# Lecture notes: a nanobody on a mixed helical surface of a winged helix-turn-helix protein

A small greasy patch on a helix, ringed by charged side chains, is an awkward surface to bind. The patch rewards nonpolar contact, but the lysines and glutamates around it penalize a badly placed charge or a polar group left without a partner. A binder has to cover the one while coming to terms with the other.

The target here is the ArnR1-like winged helix-turn-helix domain-containing protein from Nitrososphaera viennensis; the chain used may be one domain of it. Winged helix-turn-helix domains are best known for binding DNA. The structures and binding outcomes below are all computed, plausible perhaps, but not measured.

Target sequence: MLMKSFDPDIRVLCRLAEAFSNAISLKKTHLHLASRLRWDLFNKYIEWLCANNYVLTDGNTYCLTSSGKEMFAKCLEFNVYLYGQRRT

The binder is a nanobody, numbered sequentially along the chain shown rather than by an antibody scheme.

Starting design: QVQLQESGGGLVQAGGSLRLSCAASGGTLFISAVGWFRQAPGKEREFVAASRWRGGSTYYADSVRGRFTISRDNAKNTVYLEMNSLKPEDTAVYYCAARLVPGDTLDREKDYKFWGQGTQVTVSS

Co-folded model of the target and the binder:
Amino acid sequence: MLMKSFDPDIRVLCRLAEAFSNAISLKKTHLHLASRLRWDLFNKYIEWLCANNYVLTDGNTYCLTSSGKEMFAKCLEFNVYLYGQRRT
Amino acid sequence: QVQLQESGGGLVQAGGSLRLSCAASGGTLFISAVGWFRQAPGKEREFVAASRWRGGSTYYADSVRGRFTISRDNAKNTVYLEMNSLKPEDTAVYYCAARLVPGDTLDREKDYKFWGQGTQVTVSS
Repeated sequence: MLMKSFDPDIRVLCRLAEAFSNAISLKKTHLHLASRLRWDLFNKYIEWLCANNYVLTDGNTYCLTSSGKEMFAKCLEFNVYLYGQRRT
Repeated sequence: QVQLQESGGGLVQAGGSLRLSCAASGGTLFISAVGWFRQAPGKEREFVAASRWRGGSTYYADSVRGRFTISRDNAKNTVYLEMNSLKPEDTAVYYCAARLVPGDTLDREKDYKFWGQGTQVTVSS
């Protein structure tokens, strides 16, 4: 029930959301590349996503849950609220 | 980020028809609904039509009900607005807009966070 003490960066979450665009299931290496994080920090994000039931995995591929899809949707909209829509 | 591009606008005689397209890219997995809004010169932008991304429910402003049809091609990530029996009062810039967070009410501009650049529709008498 309690989430781990980890404060994800919304911009990283948005990059991960973009990686899931048009694909609900991705390989770990694809997500890592999309995150633009060092491997150790990326693994903290994966652990956090799984612990909060935002993502499920069989060890190689990562799949959005319905709660993960909703969380990422909120991140993407909030990012526009904070920084505006990036058209150019 | 979700990107939207409208096309298909132009000049048409009253009583004529046009079909607008709104191509979506980036983040399209997360879209919950797409709406069309329009803004005539000197007027506030107003709701025209919306479709849920999944489930197919559609909603129309009273002024266009029966004349306009919204549809979607999921394979192309594209939403269409087929406009028939056009009137001079339909003259406006037409915008497509997307919302990601679901909601019961689809006709409120403030709930759509991602917007296209707009396409001009001009209906001559």

The target's patch is built from A17, A73 and L76, with K69, K74 and E77 close by and V80 and Y81 further along. The nanobody meets it mainly through CDR1 and CDR3. At each step, mutations were made to the best design so far, called the parent.

**Step 1.** The mutation was L100S, in CDR3, and it scored far below the parent in the prediction. The parent's L100 packed on the target's A73, L76 and E77, and its backbone hydrogen-bonded to E77. With S100, the model gave no dependable placement of the nanobody. Serine is small and polar, so it probably covered too little of the nonpolar patch. The parent was kept.

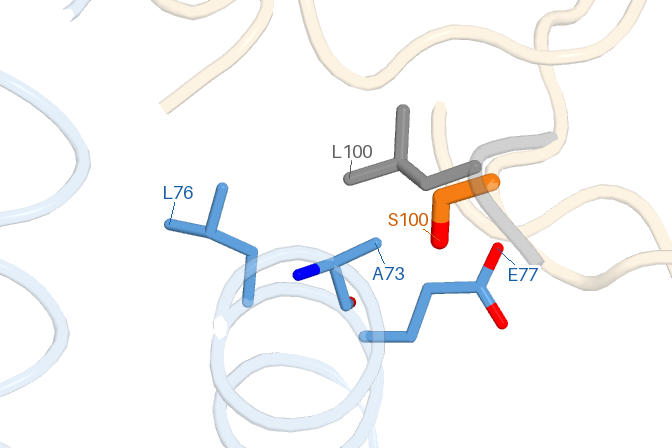
Close-up of L100S, laid onto the earlier design's pose, with the old side chain in gray, the new one in orange and the target's A73, L76 and E77 in blue. Throughout, dashed lines are the polar contacts of just the one model drawn; some don't hold up in repeat predictions, and the text doesn't count them.

**Step 2.** T28I/L29S/K113Y changed two CDR1 residues and one in CDR3, and the modelled interface deteriorated sharply. In the parent, T28 hydrogen-bonded to the target's N22, L29 packed on K69, and K113 packed on E77. None of these contacts could be traced reliably afterwards. L29S gave up nonpolar surface and K113Y gave up a positive charge beside a glutamate, but the step cannot say which mutation did the harm. The parent was unchanged.

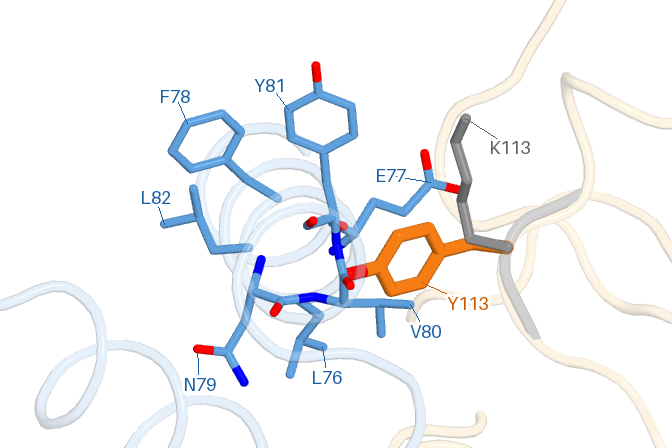
Close-up of K113Y, laid onto the earlier design's pose, with the target's L76, E77, F78, N79, V80, Y81 and L82.

**Step 3.** L29I/L100W/V101Q was expected to be a much weaker binder than the parent, which therefore stayed. L100 was again the residue on A73, L76 and E77, while its neighbour V101 packed on K74 and E77 and made its own backbone hydrogen bond to E77. The variant had no trustworthy pose. Tryptophan's bulk may have been too much for the space leucine had filled, though V101Q and L29I are equally open to suspicion.

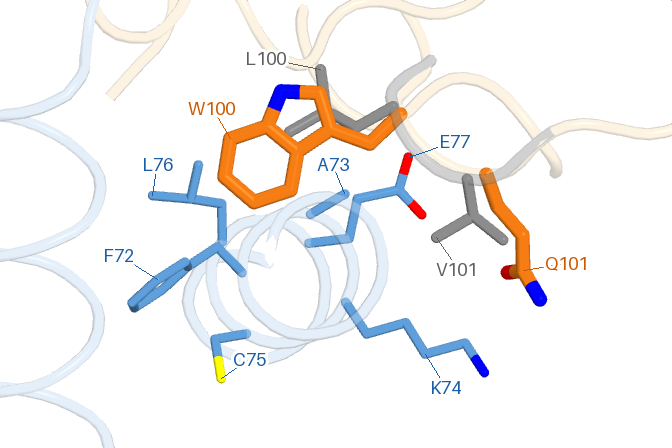
Close-up of L100W and V101Q, laid onto the earlier design's pose, with the target's F72, A73, K74, C75, L76 and E77.

**Step 4.** L100Y, made alone, came out ahead of the parent in the prediction and became the new parent. Y100 kept the same partners, A73, L76 and E77, and the same backbone hydrogen bond to E77. Elsewhere, Q1 lost its packing on R86 and T28 its hydrogen bond to N22, so the contacts alone do not explain the gain. One inference is that an aromatic ring with a polar hydroxyl suits a patch that is part greasy, part charged.

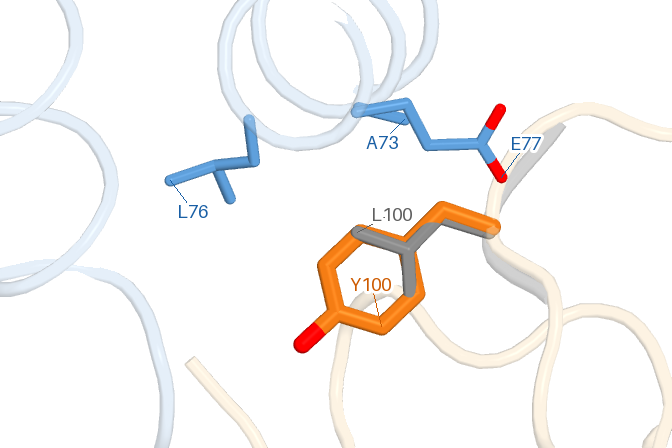
Close-up of L100Y with the target's A73, L76 and E77.

**Step 5.** G27L/L29Y, both in CDR1, scored about level with the parent, so the parent was retained. G27 had hardly met the target; L27 packed on L76. L29 had packed on F20, S21 and K69, with backbone hydrogen bonds to S21 and K69; Y29 kept only the packing on S21 and K69. The new nonpolar contact may simply have offset the lost hydrogen bonds.

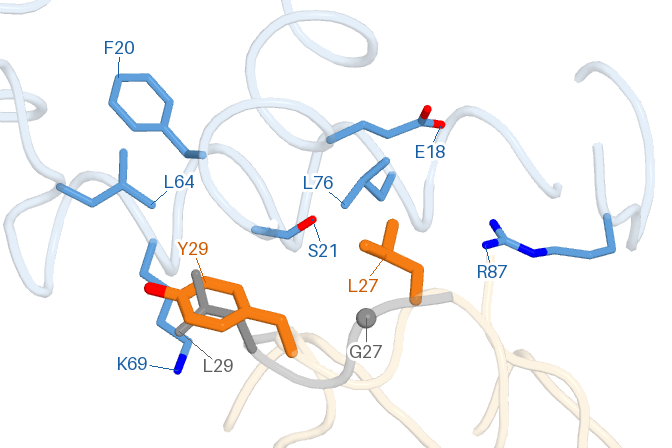
Close-up of L29Y and G27L with the target's E18, F20, S21, L64, K69, L76 and R87.

**Step 6.** F30Y/Y100W/D111N fell far below the parent in the prediction and was not carried forward. F30, in CDR1, had the widest reach of any binder residue, packing on A17, F20, L64, K69, F72, A73 and L76. Y100 held A73, L76 and E77, and D111 sat at the edge near E77. No reliable pose emerged. This was the second failure of a set containing W100, which hints that tryptophan is too large there, but the mutations were not separated.

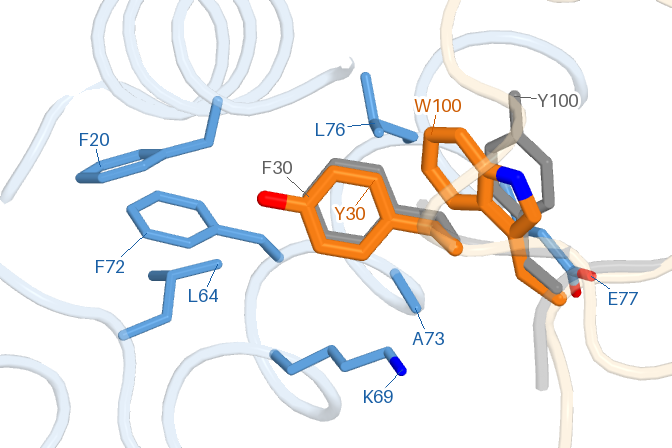
Close-up of F30Y and Y100W, laid onto the earlier design's pose, with the target's F20, L64, K69, F72, A73, L76 and E77.

**Step 7.** With F30L/R54Q/Y100V, the modelled interface again became far worse, and the parent stood. Two aromatic residues on the patch were replaced by smaller aliphatic ones, while R54 in CDR2, a positive charge close to the target's K69, became neutral. The variant's contacts could not be assigned with confidence. Loss of aromatic surface is the likelier cause, since R54Q removed a like-charge clash, but that remains an inference.

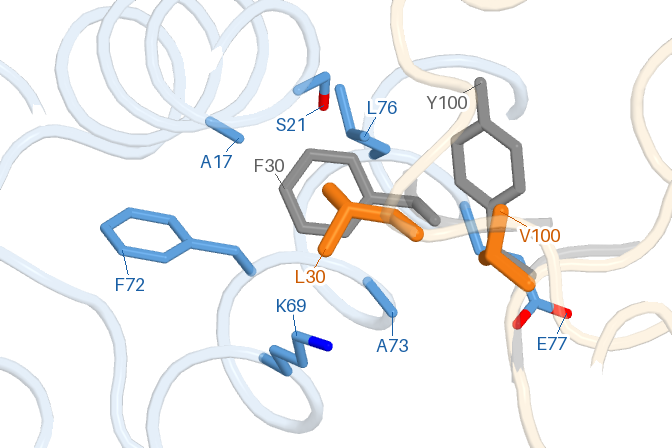
Close-up of F30L and Y100V with the target's A17, S21, K69, F72, A73, L76 and E77.

**Step 8.** G27L/L29Y/F30Y was predicted to be a stronger binder than the parent and replaced it. L27 packed on L76 and Y29 on S21 and K69, as in step 5. Y30 gave up F20 and L64 but still packed on A17, K69, F72, A73 and L76, and its side chain hydrogen-bonded to the backbone of A17. Since the first two mutations alone had made no difference, F30Y appears to supply the gain in their company, plausibly through that hydrogen bond.

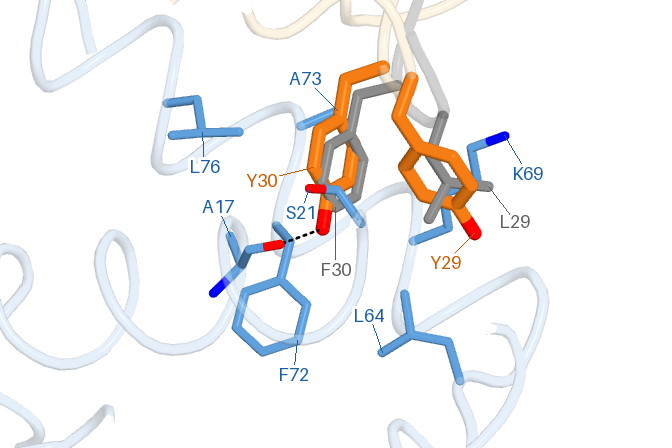
Close-up of F30Y and L29Y with the target's A17, S21, L64, K69, F72, A73 and L76.

**Step 9.** L27N/V101R was expected to bind much more weakly, leaving the parent in place. L27 had packed on L76, and V101 on A73, K74 and E77. The model found no convincing arrangement for the pair. R101 would bring a positive charge towards K74, and N27 would put a polar group against a leucine; either could be to blame.

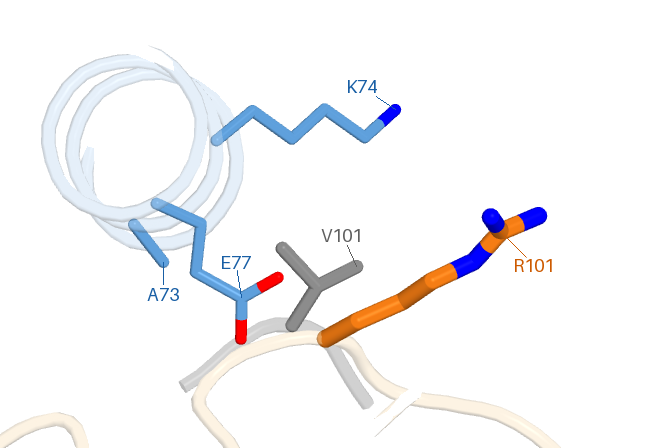
Close-up of V101R, laid onto the earlier design's pose, with the target's A73, K74 and E77.

**Step 10.** Y100R, a single mutation, scored far below the parent, which was kept. Arginine might have been hoped to pair with E77, yet the pose was lost. A likely reason is that a charged, flexible chain is a poor replacement for an aromatic ring over A73 and L76.

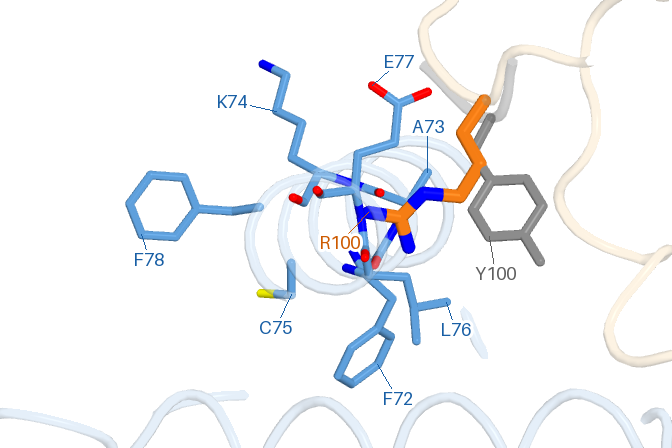
Close-up of Y100R, laid onto the earlier design's pose, with the target's F72, A73, K74, C75, L76, E77 and F78.

**Step 11.** Y29A/Y30K/K113Y came out far behind in the prediction, and the parent carried on. Y29 had packed on S21 and K69, Y30 on the patch and on K69, and K113 on E77. No contact of the variant could be relied on. K30 would set a positive charge near K69 and A29 would remove a ring, so K113Y cannot be judged from this set.

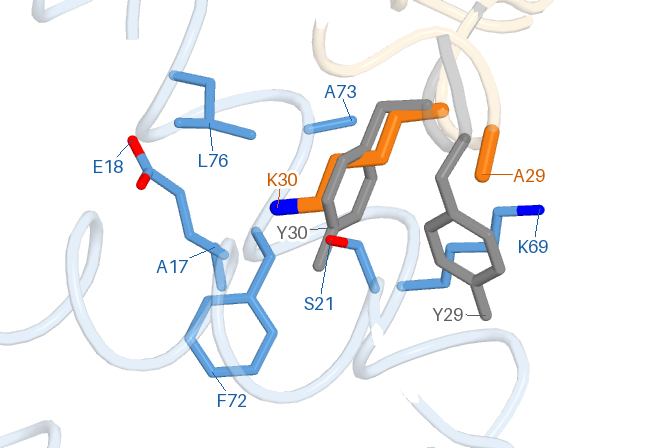
Close-up of Y30K and Y29A, laid onto the earlier design's pose, with the target's A17, E18, S21, K69, F72, A73 and L76.

**Step 12.** R54D/K113Y improved the modelled interface, and the pair became the new parent. R54 had been a like charge near K69; D54 made no steady contact. K113 had packed only on E77, whereas Y113 packed on E77, V80 and Y81. Relief of repulsion and added aromatic contact are both reasonable explanations, and the step does not divide the credit.

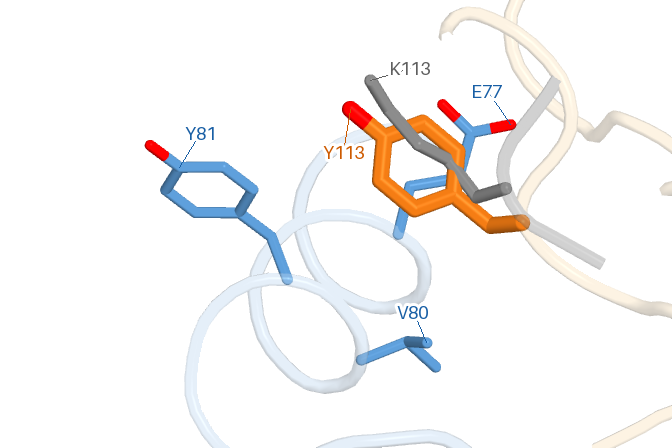
Close-up of K113Y with the target's E77, V80 and Y81.

**Step 13.** Y29F/Y30W/Y113I was predicted to be a far weaker binder, so the parent held. Here the contacts were readable. F29 still packed on S21 and K69 and added L64, but lost the backbone hydrogen bond to K69. W30 kept its packing yet exchanged the hydrogen bond to A17's backbone for one to S21. I113 reached only E77, no longer V80 or Y81. Several small losses may have added up, with no single culprit shown.

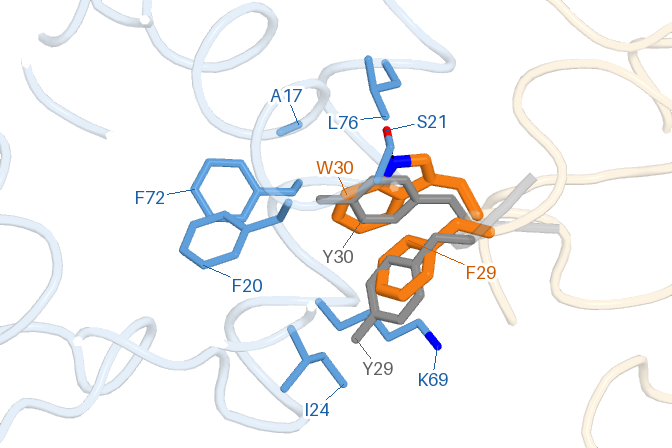
Close-up of Y30W and Y29F with the target's A17, F20, S21, I24, K69, F72 and L76.

**Step 14.** D111R/Y113H left the modelled interface much worse than the parent's, and neither mutation was retained. R111 stayed as marginal to E77 as D111 had been, despite its opposite charge. H113 packed on E77 but lost V80 and Y81. Histidine's smaller, more polar ring is a plausible cause, though D111R was not tested apart from it.

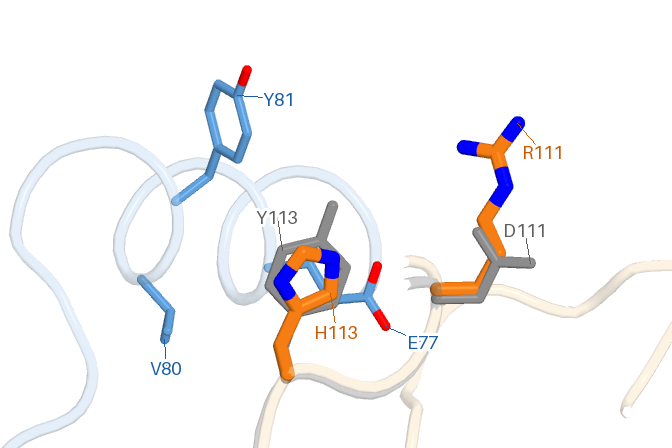
Close-up of Y113H and D111R with the target's E77, V80 and Y81.

**Step 15.** V101Y/Y113N/F114S, all in CDR3, scored far below the parent, which remained. V101 had packed on A73, K74 and E77, Y113 on E77, V80 and Y81, and F114 on V80. The variant's pose was not dependable. Two aromatic residues became small polar ones, probably a costly loss of nonpolar surface, but V101Y may have contributed.

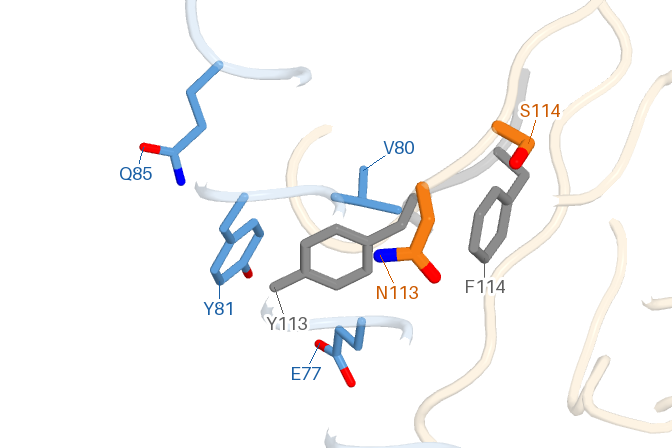
Close-up of Y113N and F114S with the target's E77, V80, Y81 and Q85.

**Step 16.** Y100P was expected to be a much weaker binder, and the parent was left as it was. Y100 had packed on A73, L76 and E77 and hydrogen-bonded to E77 through its backbone; with P100 no firm pose remained. Proline's rigid backbone may not suit a position where the backbone itself takes part.

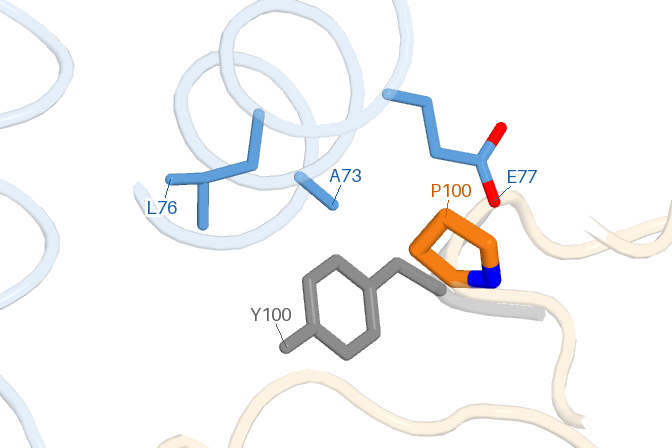
Close-up of Y100P, laid onto the earlier design's pose, with the target's A73, L76 and E77.

The best design overall was the parent set at step 12, carrying G27L, L29Y, F30Y, R54D, L100Y and K113Y. It is predicted to be a far stronger binder than the starting design.

Final design: QVQLQESGGGLVQAGGSLRLSCAASGLTYYISAVGWFRQAPGKEREFVAASRWDGGSTYYADSVRGRFTISRDNAKNTVYLEMNSLKPEDTAVYYCAARYVPGDTLDREKDYYFWGQGTQVTVSS

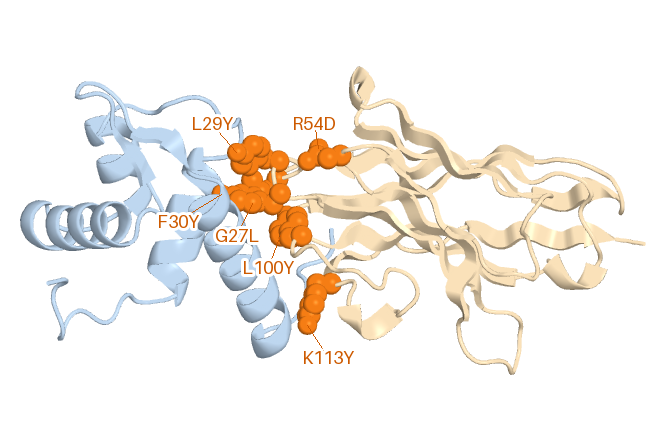
The whole final complex, with the target in pale blue, the binder in pale orange and the side chains that differ from the start as orange spheres.

**What this target wants from a binder.** The predictions favor an aromatic, partly polar surface over the helix patch. Position 100 is the clearest case: tyrosine beat leucine, and serine, arginine and proline each failed alone; tryptophan and valine failed only in company. At position 30, tyrosine is favored for covering A17, A73 and L76 while hydrogen-bonding to A17's backbone; leucine, lysine and tryptophan appeared only in failed sets. Around these, leucine at 27 and tyrosine at 29 fit the best design, though together they gained nothing until Y30 joined them.

Further along the helix, tyrosine at 113 reaches V80 and Y81, but its benefit came together with R54D, and isoleucine, histidine and asparagine there were tested only in sets. V101 and F114 are best left nonpolar and unchanged, with the same caution. The main things to avoid are small polar residues on the patch and, more tentatively, positive charge facing K69 or K74.